Biochemist: The target is an acyl carrier protein from Katanobacteria: MSKYENQIKKIISLRAGVDVHEVTPATYFQDDLNIGEIELLEIISDIEEELKVEIKATGDEIQTVEDIINIVTDQLD

The starting design is a 70-residue minibinder: MRRRRRERRRKRLRLLVKLQEFLAYREELIRGLKEAKEAGDEAALKHLARYYKLAERFIRAIIEKLRAMQ

Co-folded model of the target and the binder:
């Protein structure tokens, strides 16, 4: 869903301090953005609030931006 | 057999490290919530409370995974 993807990318880019165009579905939170487990939790919380969804996964199940997009899409569709 | 046992031990250790990290983060959030309340900082209270709820959810999920491995 392009609607959810853009919102998710915006939240991640603001948190990571990068331009939104640097955030792609293939982007890795840790290796590409230097985002660890705690920051990832905070990002997940921000996405949950923005999209009014509960993301039922932990950090070891979420490694890339696409992982979050897929979970959100599956739960809202 | 020996390889499977080593893999289970490594997974348990990773979960324990994560649990410790999230428990420490939860304590940090409790302190931050107290400070935000004393300062009357409603925006901070709202953000920290959301993070606290999610940290609690992650902690419970990790504990459940650890108990399933006993």
């Amino acid at each position: 869903m392009s609607k959810y993807e853009n919102q998710i990318k915006k939240i991640i880019s603001l948190r990571a301090g990068v331009d939104v165009h640097e955030v792609t579905p293939a982007t890795y939170f840790q290796d590409d953005l230097n985002i660890g487990e705690i920051e990832l939790l905070e990002i997940i919380s921000d996405i949950e609030e923005e999209l009014k969804v509960e993301i039922k996964a932990t950090g070891d199940e979420i490694q890339t931006v696409e992982d979050i997009i897929n979970i959100v899409t599956d739960q809202l569709d | 057999m020996r390889r499977r046992r080593r893999e289970r031990r490594r997974k348990r250790l990773r979960l324990l490290v994560k649990l410790q990290e999230f428990l420490a983060y939860r304590e940090e959030l409790i302190r931050g919530l107290k400070e935000a309340k004393e300062a009357g900082d409603e925006a901070a209270l709202k953000h920290l409370a959301r993070y606290y709820k999610l940290a609690e959810r992650f902690i419970r999920a990790i504990i459940e995974k650890l108990r399933a491995m006993q």

What is the site like?

Structural biologist: It is mostly helical, with acidic residues surrounding the target's hydrophobic Ile38, Leu41 and Ile44, beside a loop from Glu54 to Thr58. All structures and outcomes here are predicted, not measured.

Biochemist: I'm deciding whether to order the binder's Lys65Ala mutant. How does it compare with the starting design?

Structural biologist: Lys65, in helix 2, hydrogen-bonds to target Thr58 and forms a salt bridge with Asp60. Predicted binding is about the same. Alanine makes no lasting contact, so those links seem dispensable. The starting sequence remains our working design.

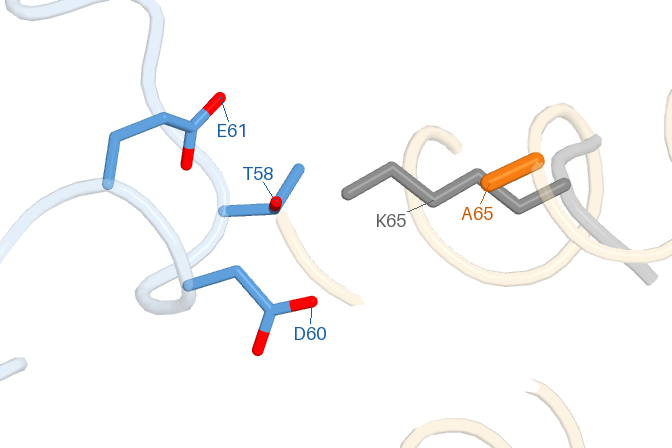
Lys65Ala near target Thr58, Asp60 and Glu61, with the old side chain gray, the new one orange and target residues blue. Only one of the repeated predictions is pictured each time, with dashes for its possible hydrogen bonds; the text follows the consensus of the predictions, so the two can differ.

Biochemist: How does predicted affinity respond to Tyr25Asn?

Structural biologist: Tyr25, in helix 1, rests against target Ile38 and Glu42 and hydrogen-bonds to the latter. Predicted affinity falls sharply. The mutant has no reliable placement on the target, so its contacts are unknown.

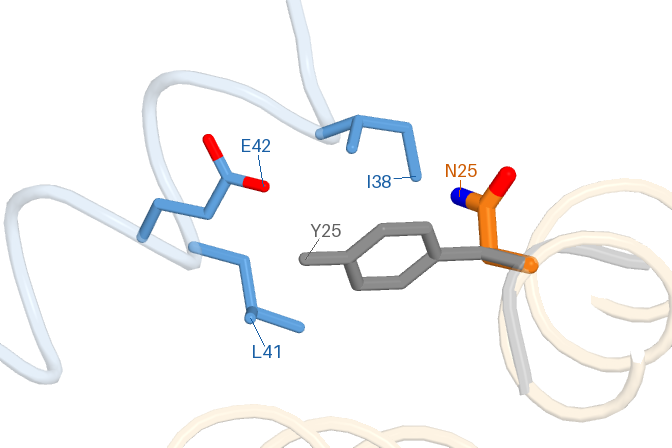
Tyr25Asn laid onto the earlier design's pose, with target Ile38, Leu41 and Glu42.

Biochemist: Should I expect Leu54Tyr to leave binding intact?

Structural biologist: Leu54, in helix 2, sits against target Leu41, Ile44 and Ser45. Expect a change for the worse. Tyrosine keeps those neighbors and adds hydrogen bonds to target Glu48 and the Ile55 backbone, but binder Arg57 loses its packing against target Glu54. The larger ring may fit awkwardly.

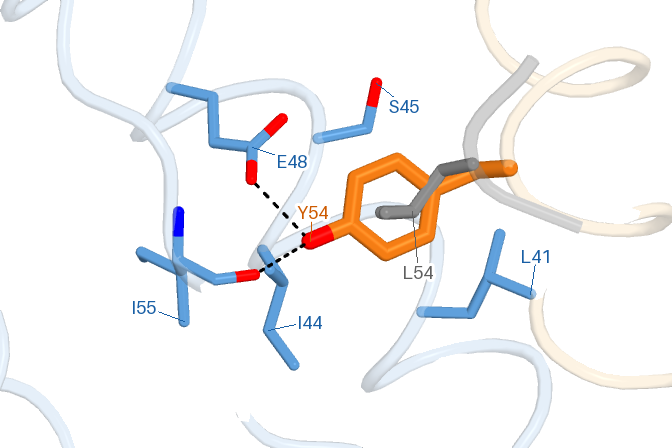
Leu54Tyr with target Leu41, Ile44, Ser45, Glu48 and Ile55.

Biochemist: Is Glu21Ser better or worse than the working design?

Structural biologist: Glu21, in helix 1, only grazes target Glu37 and Ile38. Modelled binding is about the same. Serine just brushes Ile38, suggesting a peripheral position.

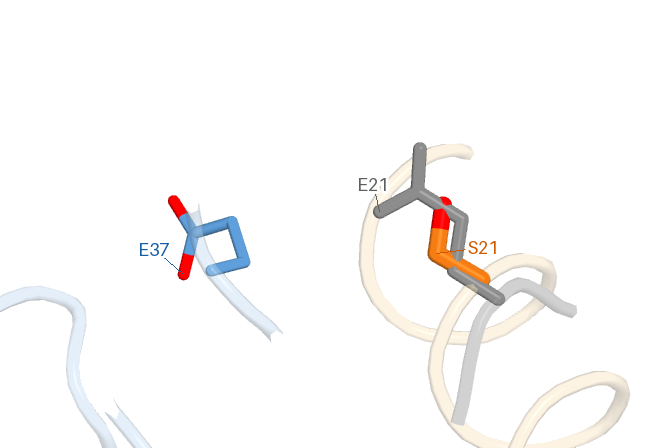
Glu21Ser beside target Glu37.

Biochemist: What does Tyr25His do to affinity?

Structural biologist: It replaces the ring spanning target Ile38 and Glu42. Predicted affinity falls steeply. Histidine touches only Ile38, probably lacking the reach to bond with Glu42.

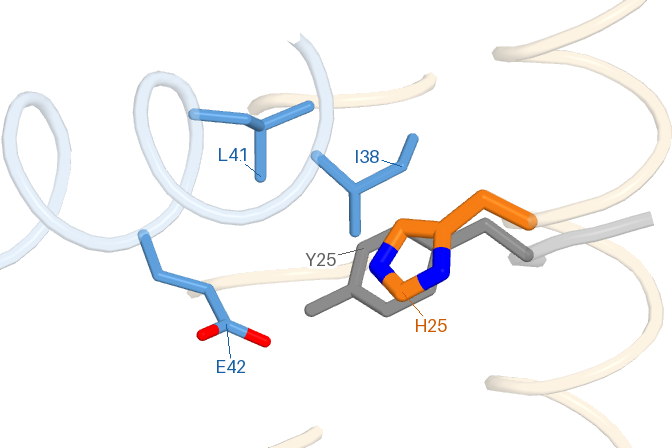
Tyr25His with target Ile38, Leu41 and Glu42.

Biochemist: Would Tyr25Val change binding?

Structural biologist: The same tyrosine contacts, target Ile38 and Glu42, are involved. The prediction changes for the worse, though less than with histidine. Valine keeps Ile38 but loses Glu42, which likely contributes to the drop.

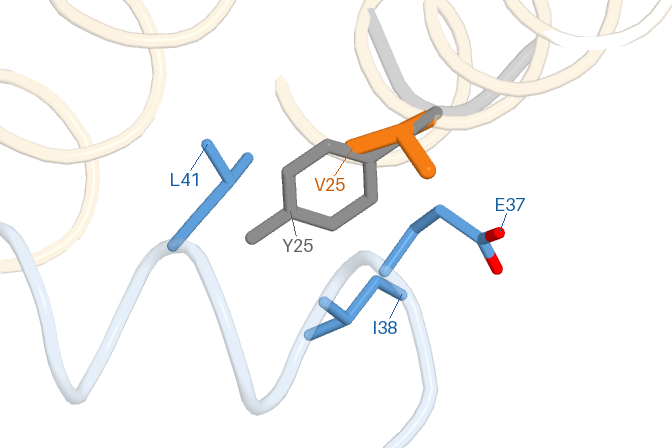
Tyr25Val, with the old binder laid onto the new pose, near target Glu37, Ile38 and Leu41.

Biochemist: Suppose I order Lys18Ile. Does it bind better or worse?

Structural biologist: Lys18, in helix 1, lies along target Glu37 and pairs with its charge and Asp60's. Predicted binding is much the same. Isoleucine touches both without salt bridges, so packing may matter more than charge here.

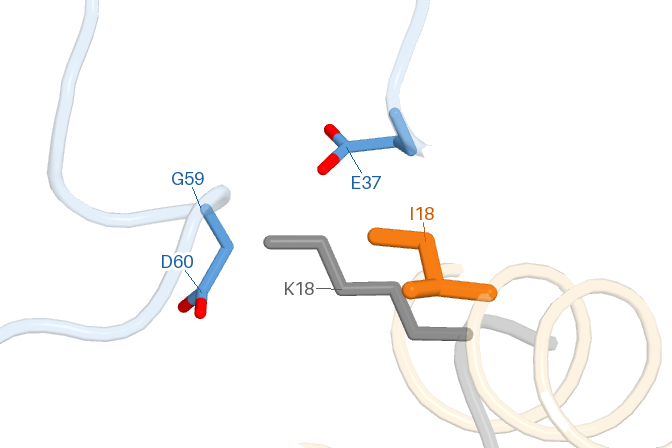
Lys18Ile with target Glu37, Gly59 and Asp60.

Biochemist: Describe the effect of Lys65Tyr.

Structural biologist: This again replaces the lysine linked to target Thr58 and Asp60. Predicted affinity holds steady. Tyrosine finds no stable partner, while binder Arg14 picks up Asp60, perhaps compensating.

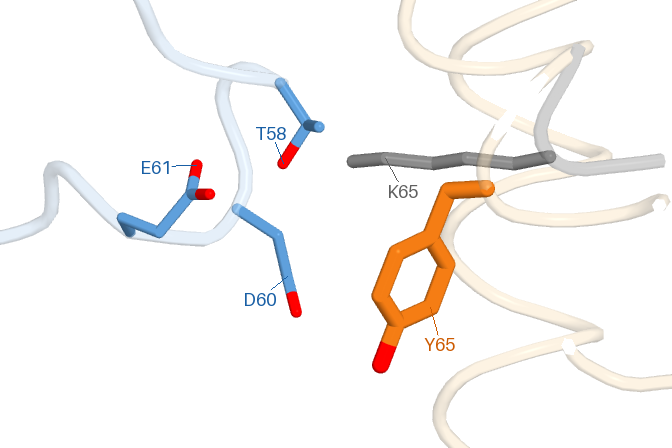
Lys65Tyr with target Thr58, Asp60 and Glu61.

Biochemist: Does Tyr25Leu leave binding intact or change it?

Structural biologist: Tyrosine's partners are still target Ile38 and Glu42. Expect much weaker binding. Leucine meets target Glu37, Ile38 and Leu41 but misses Glu42, so hydrophobic contact alone apparently cannot replace the ring and its hydroxyl.

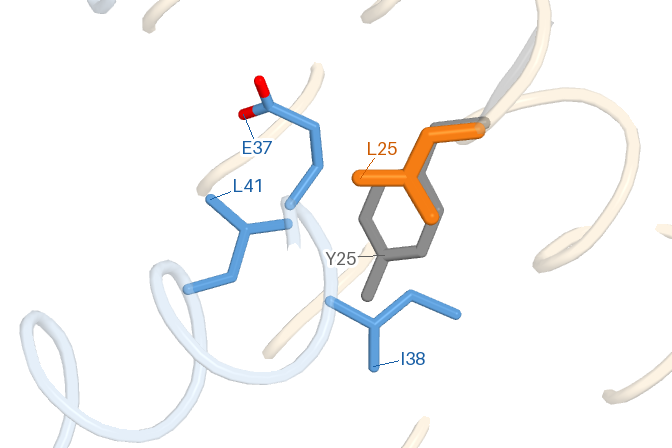
Tyr25Leu, with the old binder laid onto the new pose, near target Glu37, Ile38 and Leu41.

Biochemist: Does the Phe58Trp mutant bind better or worse?

Structural biologist: Binder Phe58, in helix 2, contacts target Leu41 and Thr58. Predicted binding improves, and this becomes the working design. Tryptophan keeps both and adds target Ile44 and Gly59, although binder Lys65 loses its hydrogen bond. The broader ring probably covers the hydrophobic patch more fully.

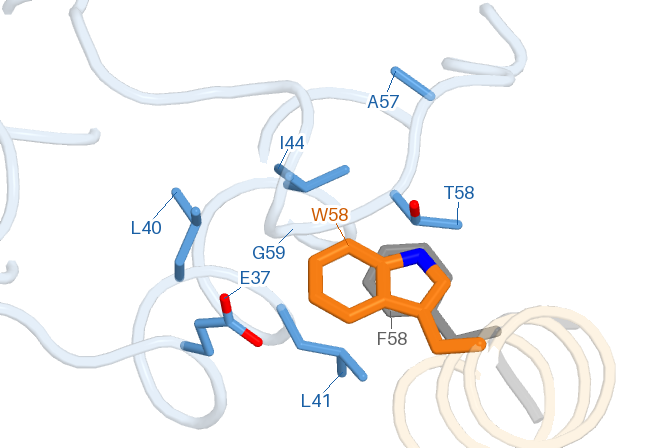
Phe58Trp with target residues including Leu41, Ile44, Thr58 and Gly59.

Biochemist: What happens to affinity on adding Tyr51Arg?

Structural biologist: Tyr51, in helix 2, lies against target Glu42, Ser45 and Asp46, hydrogen-bonding to the last. Predicted affinity rises, so the working design now carries both mutations. Arginine touches target Leu41 and forms salt bridges with Glu42 and Asp46, which plausibly outweigh repulsion from the target's nearby Arg15. Binder Arg50 also rearranges, giving up Asp46.

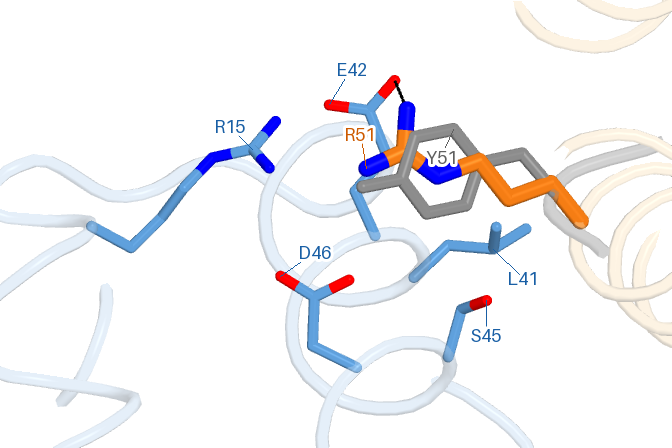
Tyr51Arg with target Arg15, Leu41, Glu42, Ser45 and Asp46.

Biochemist: Should I expect Arg5Glu to alter binding?

Structural biologist: Arg5, early in helix 1, has no persistent target contact. Expect binding to stay intact. Glutamate has none either, so the reversed charge is probably too distant to matter.

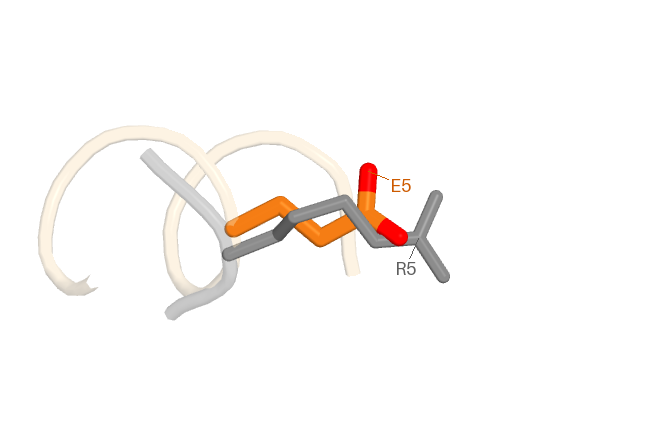
Arg5Glu, with no target residue close enough to draw.

Biochemist: Is Glu28Gln better or worse?

Structural biologist: Glu28, in helix 1, has no regular partner on the target. Computed binding is about the same. Glutamine likewise stays out of the interface.

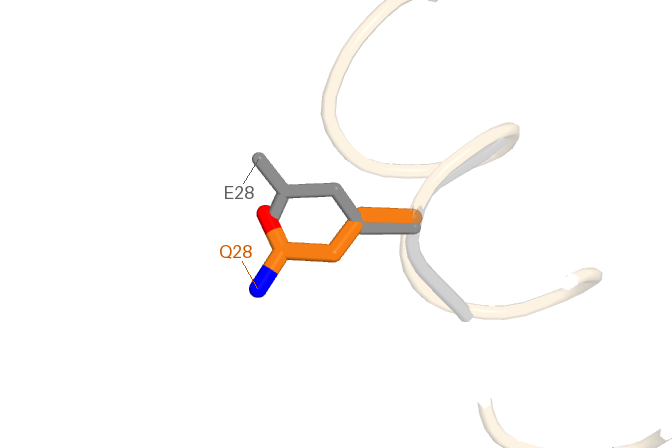
Glu28Gln, with no target residue within drawing range.

Biochemist: How does affinity respond to Arg51Phe?

Structural biologist: Arg51 bridges target Glu42 and Asp46 and touches Leu41. Predicted affinity falls. Phenylalanine rests on target Glu42 and Ser45 but cannot pair with either acid, supporting the idea that positive charge helps here. Arginine stays.

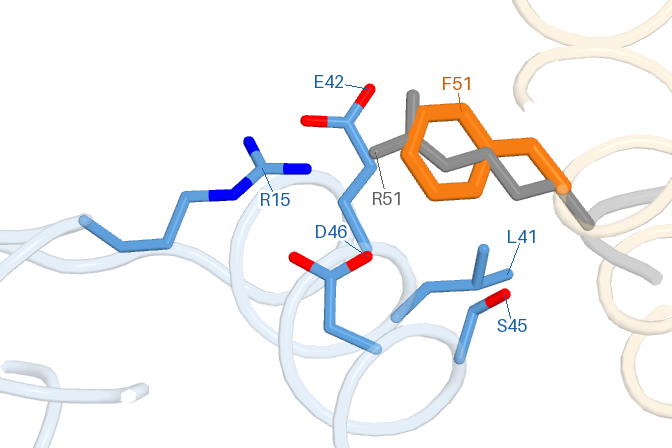
Arg51Phe with target Arg15, Leu41, Glu42, Ser45 and Asp46.

Biochemist: Would His47Arg change binding?

Structural biologist: His47, in helix 2, hydrogen-bonds to target Glu49. Binding is predicted to remain intact. Arginine loses that bond and only skims target Ser45, so the bond seems to contribute little.

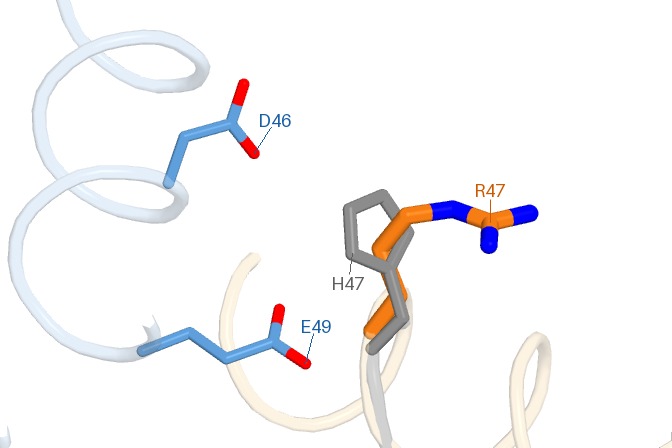
His47Arg near target Asp46 and Glu49.

Biochemist: If I order Arg50Gln, is it better or worse?

Structural biologist: Arg50, in helix 2, stretches across target Ser45, Glu48 and Glu49, with a salt bridge to Glu48. Predicted binding drops a long way. Glutamine manages only a hydrogen bond to Glu48. Lost charge and lost reach may both contribute.

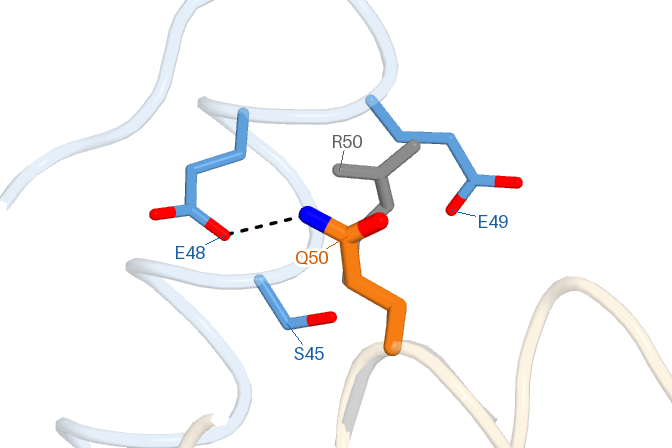
Arg50Gln with target Ser45, Glu48 and Glu49.

Biochemist: Describe what Lys18Ser does to affinity.

Structural biologist: In the working design, Lys18 lies against target Glu37 and forms a salt bridge with it. Predicted affinity falls. Serine hydrogen-bonds to Glu37 but loses the packing, and binder Arg50 loses its hold on target Ser45 and Glu48. Since isoleucine is tolerated, albeit in the starting design, serine may simply be too small.

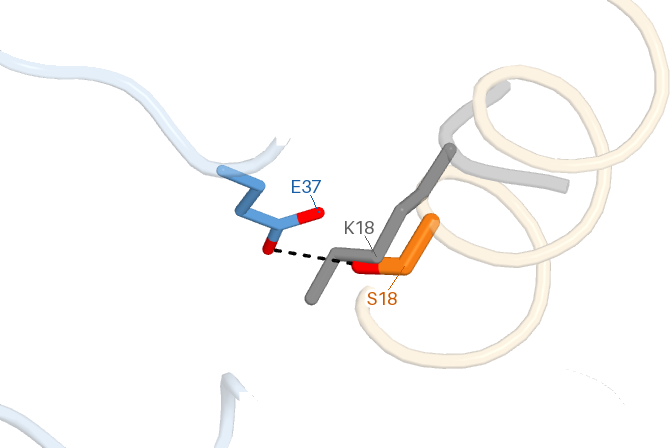
Lys18Ser beside target Glu37.

Biochemist: Does Tyr25His leave binding intact in the current working design?

Structural biologist: Tyr25 now touches target Leu41 as well as Ile38 and Glu42, keeping its hydrogen bond. Expect a large change for the worse. Histidine again retains only Ile38, and the gains in helix 2 apparently cannot cover the loss.

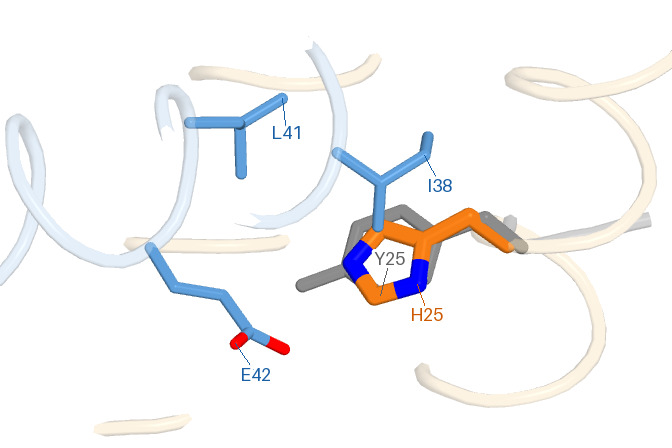
Tyr25His in the later design, with target Ile38, Leu41 and Glu42.

Biochemist: Does Arg31Val bind better or worse?

Structural biologist: Arg31, in helix 1, makes no sustained target contact. Predicted binding is about the same. Valine makes none either, which probably explains the indifference.

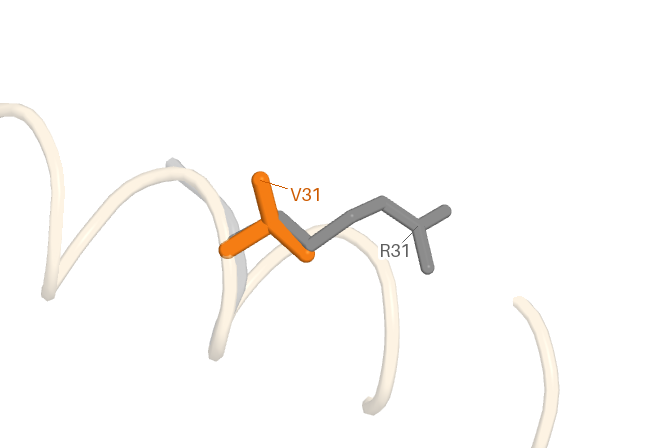
Arg31Val, with no target residue near enough to show.

Biochemist: Which design is best overall?

Structural biologist: The one carrying Phe58Trp and Tyr51Arg, predicted to bind far better than the start, with a confidently modelled interface: MRRRRRERRRKRLRLLVKLQEFLAYREELIRGLKEAKEAGDEAALKHLARRYKLAERWIRAIIEKLRAMQ

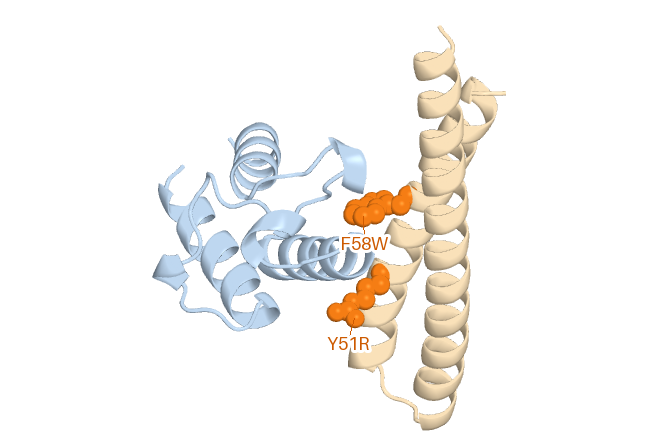
The final complex, with the target pale blue, the binder pale orange, and the mutated Arg51 and Trp58 side chains as orange spheres.

Biochemist: So what does this target want from a binder?

Structural biologist: The predictions favor covering its hydrophobic patch and meeting the surrounding acids with long, positive side chains. Over target Leu41 and Ile44, they favor a broad tryptophan at binder position 58 and a compact leucine at 54. Binder Phe22 also covers Leu41, though no mutant tests it. Position 25 wants tyrosine, which lies on target Ile38 while hydrogen-bonding to Glu42. Around the patch, arginines at binder positions 50 and 51 pair with target Glu48, Glu42 and Asp46, and position 18 seems to need enough bulk to rest against target Glu37.

The predictions argue against replacing binder Tyr25, putting tyrosine at 54, shrinking 18 to serine, or exchanging the arginine at 50 or 51 for a neutral residue. The mutations tried at binder positions 5, 21, 28, 31, 47 and 65 make little predicted difference, even where they remove a hydrogen bond or salt bridge.